Client: A lone phenylalanine stands out in the site I'm looking at on futalosine hydrolase from Chitinophagaceae, and I have a 66-residue minibinder for it.

The target sequence is: MHILLIAATAFEIQPVIDFLQAPEHPLSGHTVSIQVTGIGSMSTTYYLTKSIREKRPDYVLQAGIGGSFSTHFSPGRVVLVEKEMTGDLGVEENGIFKDLFEMGLQKEGAHATTSKWLVNPHTINWENQGLALVNGVTVNEITTRASRIEQLQQNYGVTVESMEGAAFHFVCLQEGIPFLQIRSISNYVGERDKKAWKMKEAIAALNDQLINIFKTL

The starting binder is: MSEEEFEDILEEFSDYRKEQVKKIGKDEKKLEAFIEDQSAFSIYFGYNKEPLRILREEIKDLFKGN

A model of the two together, with the target as the first chain:
């Protein structure tokens, strides 16, 4: 099986890169290729699509850190993202944000756009891994305003924020490739005291989970 | 973010940066890719141009020592 592992940065996945390159860890019958896509939806869409077209994988894994909207999912925790939406594709008027579906600018019936939610139909196969399935939101500007955090939580019920997740779901759904998004929580969304962030712990937990996945293929 | 908080965070990943720049050797293309990758630190710590500049200067200084 050919698996494509993507991340916005090599920094987030360096331990699993080192593991995969070590000669004592052969993946019998499987190959893993790596694409660092860059930060954000634009770079993710471009480099993921290019990689898929150059050599189509059997499966795509996206790995990265993310911010949590929920105290139930605290920093250091690893989650799987069931579905994604764009959180800032729309208009804000008088403090009220409306996305493209709420404005009637997005058609139903297109397979990747039948709903604002970009749903991974394959997450059921991972429920027994002991990782929670959560909803993600993708932003171009990391959310810090309390009123915006509240809107995202109340209107959409999102748990994790990233800058790439919706682009990843979109491309894989359009290409018809099985996929999984894996996020490790580094911080609560809106937290400005960086001492409360658990970046090193989040990266370690993410890579431990990825290594475990590759060991059990 | 205070300078002390930034210095603490930079120190936390200092060994990682040293190891990666050692692997880069004298390859200028790999250096540029690594600098772009490490610029993601500014996003994780909230935008502050001074921490990003300090980080980039450290990486370039390590590279000159190869």

How do they meet?

Consultant: That phenylalanine is the target's F11, and the binder's first two helices lie against it, using F13, Y16 and F41. Nearby, the target offers nonpolar side chains such as I39, I65 and M199, along with lysines K194, K195 and K200. Every structure and outcome here is computed, with no binding measured. Each candidate is compared with the parent, meaning the best design so far.

Client: What about L62K? That leucine is in the binder's third helix and has no consistent contact with the target.

Consultant: The candidate ranks far lower, and it cannot be placed on the target with confidence. Leucine may help hold the binder's helices together, a job that suits charged lysine poorly. The starting design remains the parent.

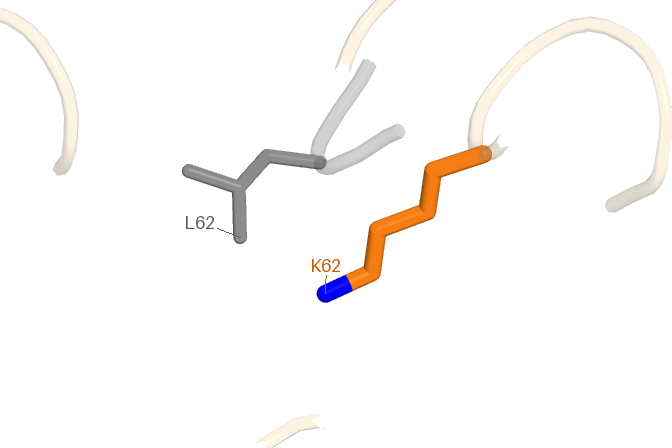
L62K is overlaid on the parent's pose, with the old side chain gray and the new one orange; target residues, blue in other close-ups, are too distant to appear. These views use one predicted model apiece and draw its polar contacts as dashes; some don't hold up in repeat predictions, and the text doesn't count them.

Client: And Y47F, in a binder loop? That tyrosine has no lasting target contact either.

Consultant: Predicted affinity increases greatly, so Y47F joins the parent. F47 also stays off the target, but binder E5 now rests against target K194 and hydrogen bonds to its backbone, while binder F41 gains target T9. Removing the hydroxyl may let the loop settle differently and adjust the helices, though that is an inference.

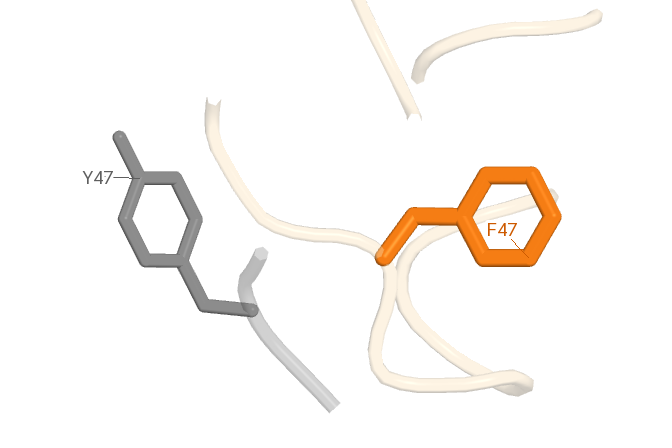
Y47F is shown with the earlier binder overlaid on the new pose and no target residue near enough to draw.

Client: Binder Y16, in the first helix, lies against target F11 and Q14. What does Y16L do?

Consultant: The modelled interface deteriorates sharply, and Y16 stays. Leucine reaches the same two residues, and binder Q38 even gains contact with target F11, so the contacts alone don't explain the drop. A broad, flat ring probably covers this surface better than a branched side chain.

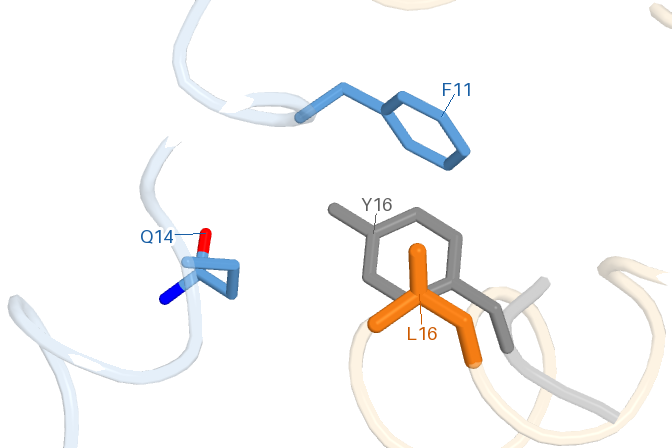
Y16L is shown with target F11 and Q14.

Client: In the parent, F45 on the second helix touches target W197 and M199. How does F45I fare?

Consultant: It ranks lower and is set aside. Isoleucine keeps target M199 and makes a hydrogen bond from its backbone to target K194, but no longer meets W197. The smaller side chain may fill this nonpolar patch less well.

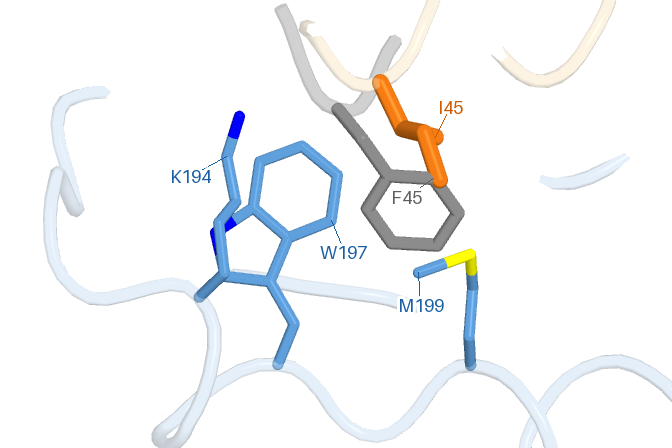
F45I appears beside target K194, W197 and M199.

Client: The binder's own E12, in the first helix, rests on target K200. What happens with E12R?

Consultant: That mutation is expected to hurt, so glutamate stays. The arginine hydrogen bonds to the backbone of target K195, and its own backbone bonds to target K200, but binder E5 loses its hold on target K194. A positive charge is plausibly less welcome among these lysines.

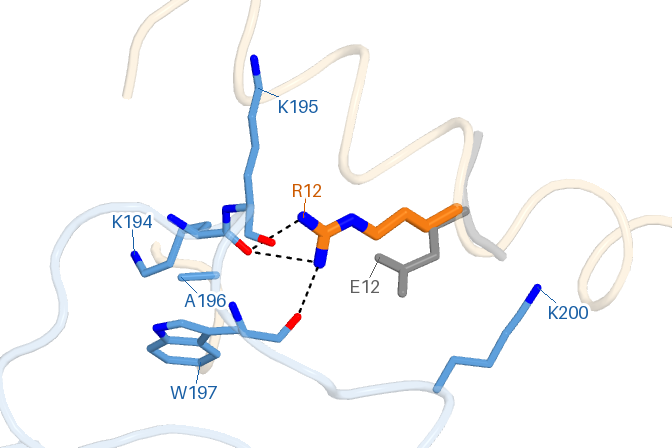
E12R is drawn with target K194, K195, A196, W197 and K200.

Client: What about A40V? The binder's alanine sits on the second helix, against target I39.

Consultant: Predicted affinity decreases steeply, and the parent keeps alanine. The binder shifts, with valine meeting target T9 and F11 instead. New contacts form, including a hydrogen bond from binder Q20 to target D18, but binder E5 and I9 both leave target K194. There seems to be too little room for valine's extra methyl groups in the parent's pose.

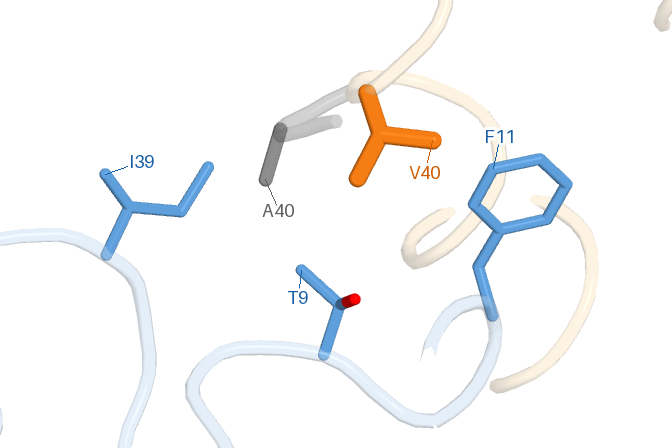
A40V is shown with target T9, F11 and I39.

Client: Back at the binder tyrosine that covers target F11 and Q14, how does Y16S do?

Consultant: It ranks far below the parent and is dropped. No reliable pose emerges, so I can't describe new contacts. Serine retains a hydroxyl but has no ring, which suggests that a small polar group cannot replace tyrosine's packing surface.

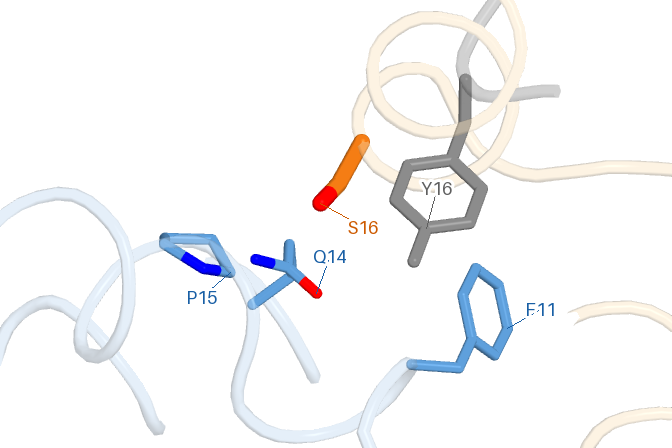
Y16S is overlaid on the parent's pose beside target F11, Q14 and P15.

Client: Binder F41, on the second helix, touches the target's T9, F11, E12, I65 and M199. What comes of F41S?

Consultant: The modelled interface deteriorates, so F41 is retained. Serine reaches only target T9 and F11, and binder F45 loses target W197. The ring apparently spans the space from target F11 to I65 and M199, and serine is too short to do that.

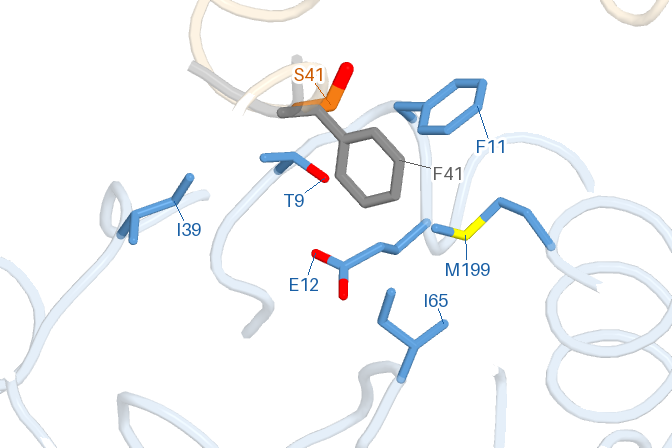
F41S appears among target T9, F11, E12, I39, I65 and M199.

Client: And I9S? In the parent, that first-helix isoleucine leans on target K194.

Consultant: It is expected to hurt a great deal and isn't kept. Serine only grazes target A196. Binder E5 loses its hydrogen bond to target K194, binder F41 loses target E12, and binder Y44 loses target I142. Lysine has a long hydrocarbon stem, and a nonpolar neighbour there may steady the wider interface.

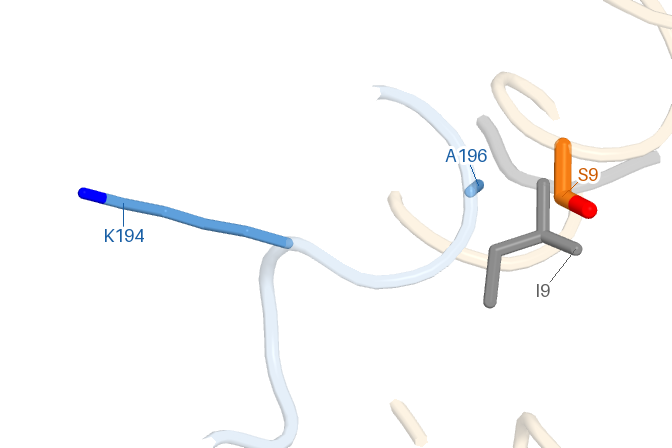
I9S is drawn with target K194 and A196.

Client: The parent's Y44, on the second helix, contacts target I39, I65 and I142 and hydrogen bonds to target E164. What does Y44L do?

Consultant: This candidate ranks much lower, leaving the parent unchanged. Leucine touches target I39 and M163 but makes no bond to E164, and binder I9 comes off target K194. Tyrosine likely suits this spot by offering a ring to the isoleucines and a hydroxyl to the carboxylate.

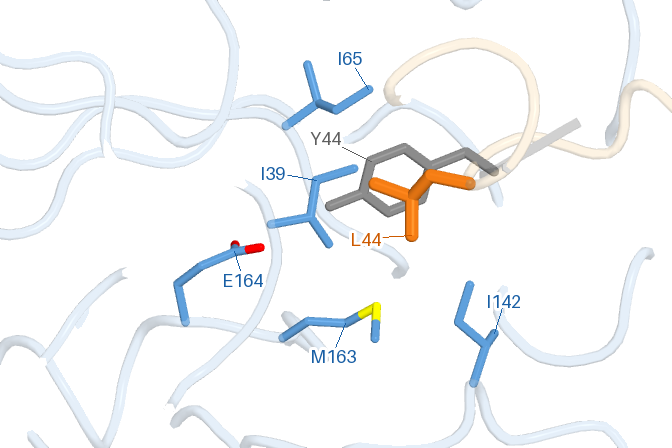
Y44L is shown with target I39, I65, I142, M163 and E164.

Client: Binder E4, early in the first helix, just brushes target K195. How about E4W?

Consultant: There is a large decrease in predicted affinity, so E4 stays. Tryptophan lies against target K194 and K195, while binder Y44 loses target I142. Removing a negative charge near lysines could be costly, or the bulk could nudge the binder. More contact at one position need not improve the whole.

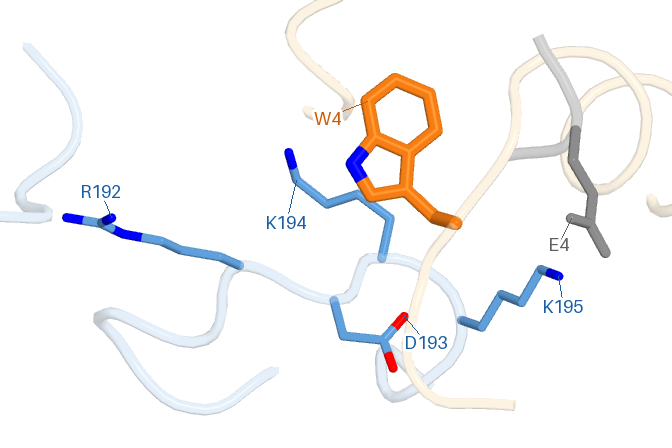
E4W is shown near target R192, D193, K194 and K195, with the parent overlaid on the new pose.

Client: What if the binder's ring against target F11 and Q14 becomes methionine, as Y16M?

Consultant: It ranks lower, and tyrosine remains. Methionine keeps target F11 but not Q14. Binder Q20 gains hydrogen bonds to target Q14 and D18, and binder Q38 meets target F11, but binder E5 lets go of target K194. Methionine costs less than leucine or serine, perhaps because its long, flexible chain imitates the ring's reach more closely.

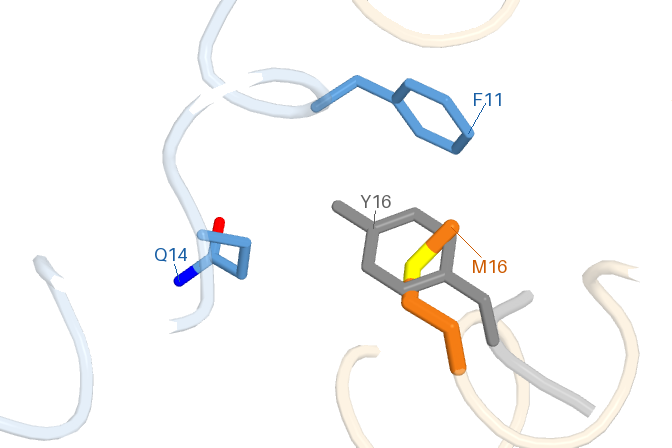
Y16M appears beside target F11 and Q14.

Client: What about F41Y, at the binder ring that reaches from target T9, F11 and E12 across to I65 and M199?

Consultant: The modelled interface deteriorates severely, and the mutation is discarded. Tyrosine touches only target F11. Binder I43 takes over target I39 from binder A40, while binder Y44 and F45 lose target I142 and W197, respectively. The added hydroxyl probably finds neither room nor a partner in this largely nonpolar space.

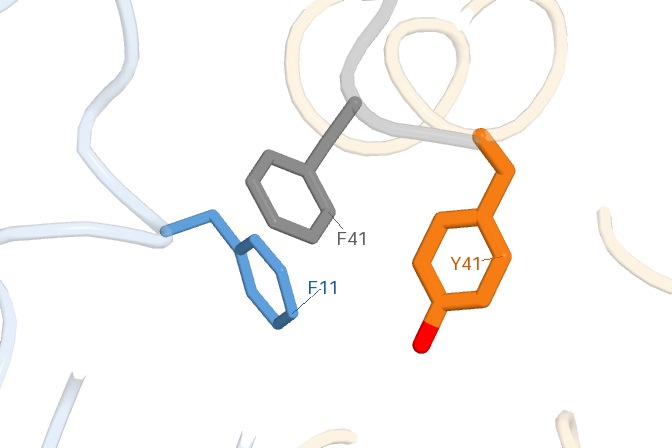
F41Y is drawn with target F11, with the parent overlaid on the new pose.

Client: And F41L, replacing that same ring with a nonaromatic, nonpolar side chain?

Consultant: Predicted affinity decreases, so phenylalanine stays. Leucine retains only target F11. Binder I43 gains target I39, but binder E5 loses target K194 and binder Y44 loses target I142. Being nonpolar seems insufficient without the ring's shape, though both smaller replacements cost less than tyrosine.

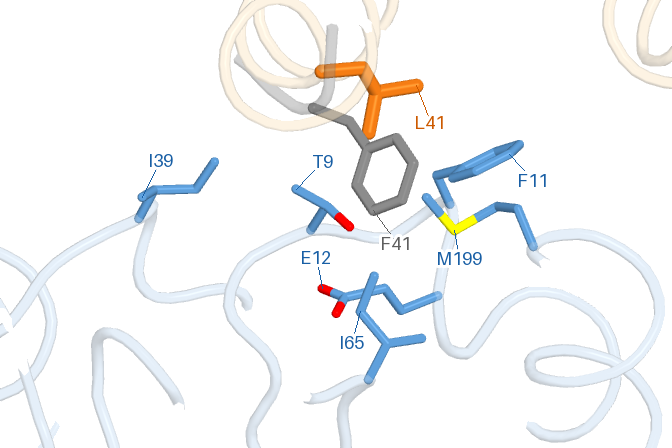
F41L is shown among target T9, F11, E12, I39, I65 and M199.

Client: How does Y44I fare, where the binder's tyrosine meets target I39, I65, I142 and E164?

Consultant: It is expected to hurt and is not carried forward. Isoleucine trades those partners for target W197, while binder E5 loses target K194 and binder A40 loses target I39. As with leucine, the missing ring and hydroxyl are the likely cause. The contacts don't reveal why isoleucine costs less.

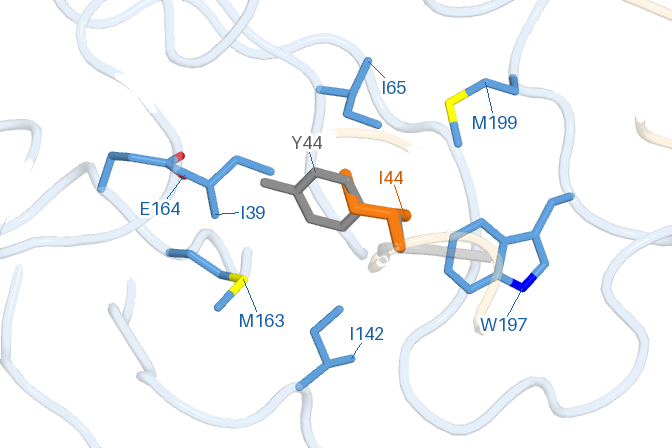
Y44I appears with target I39, I65, I142, M163, E164, W197 and M199.

Client: Binder P51, in the third helix, makes no regular contact with the target. What does P51H do?

Consultant: The candidate ranks higher and becomes the parent. Histidine makes no regular target contact either, and binder F45 loses target W197, so the contacts don't explain the gain. Replacing proline may relax the local backbone.

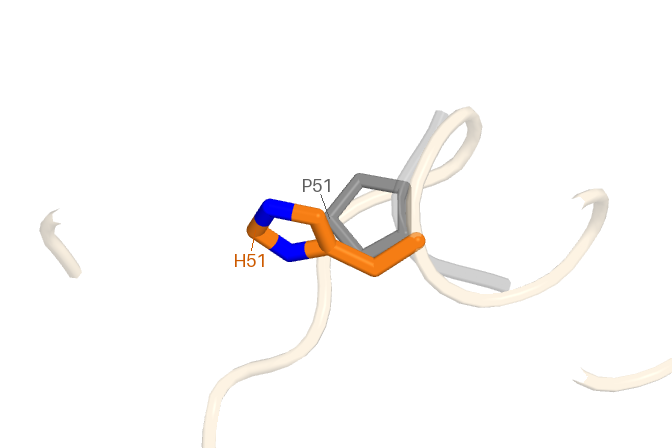
P51H is shown with no target residue close enough to draw.

Client: Which design comes out best overall?

Consultant: It is Y47F+P51H, which ranks far above the start and has a confidently predicted interface. Y47F gives the larger step.

Its sequence is: MSEEEFEDILEEFSDYRKEQVKKIGKDEKKLEAFIEDQSAFSIYFGFNKEHLRILREEIKDLFKGN

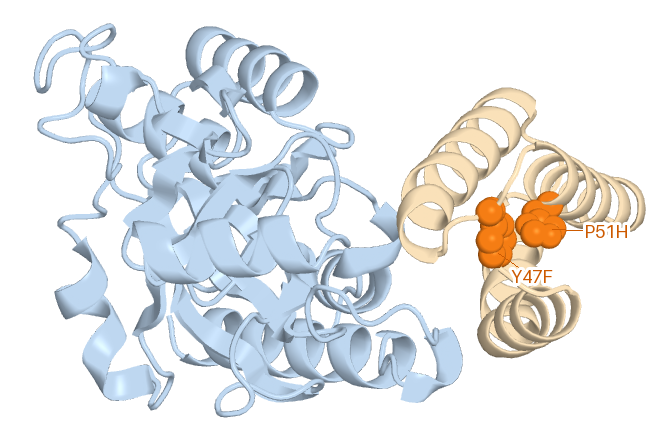
The whole final complex shows the target in pale blue and the binder in pale orange, with the Y47F+P51H side chains as orange spheres.

Client: So what does this target want from a binder?

Consultant: The predictions favor aromatic rings around target F11, supplied by binder F13, Y16 and F41, with no hydroxyl on the ring at 41. They favor tyrosine at binder position 44, where it meets target I65, I142 and M163 and hydrogen bonds to E164. The binder also does best with small A40 against target I39, nonpolar I9 against target K194, F45 against target M199, and glutamates at 4 and 12 near the target's lysines.

Binder D37 hydrogen bonds to the backbone of target A10 and F11, binder E5 to that of target K194, and binder K23 forms a salt bridge with target D18. No candidate varies these or binder F13, so their importance is inferred from the structure alone.

The predictions disfavor trimming the interface rings, enlarging binder positions 40 or 41, and placing serine at 9, arginine at 12, tryptophan at 4 or lysine at 62. They favor keeping the contact residues intact, supported by F47 and H51 away from the interface.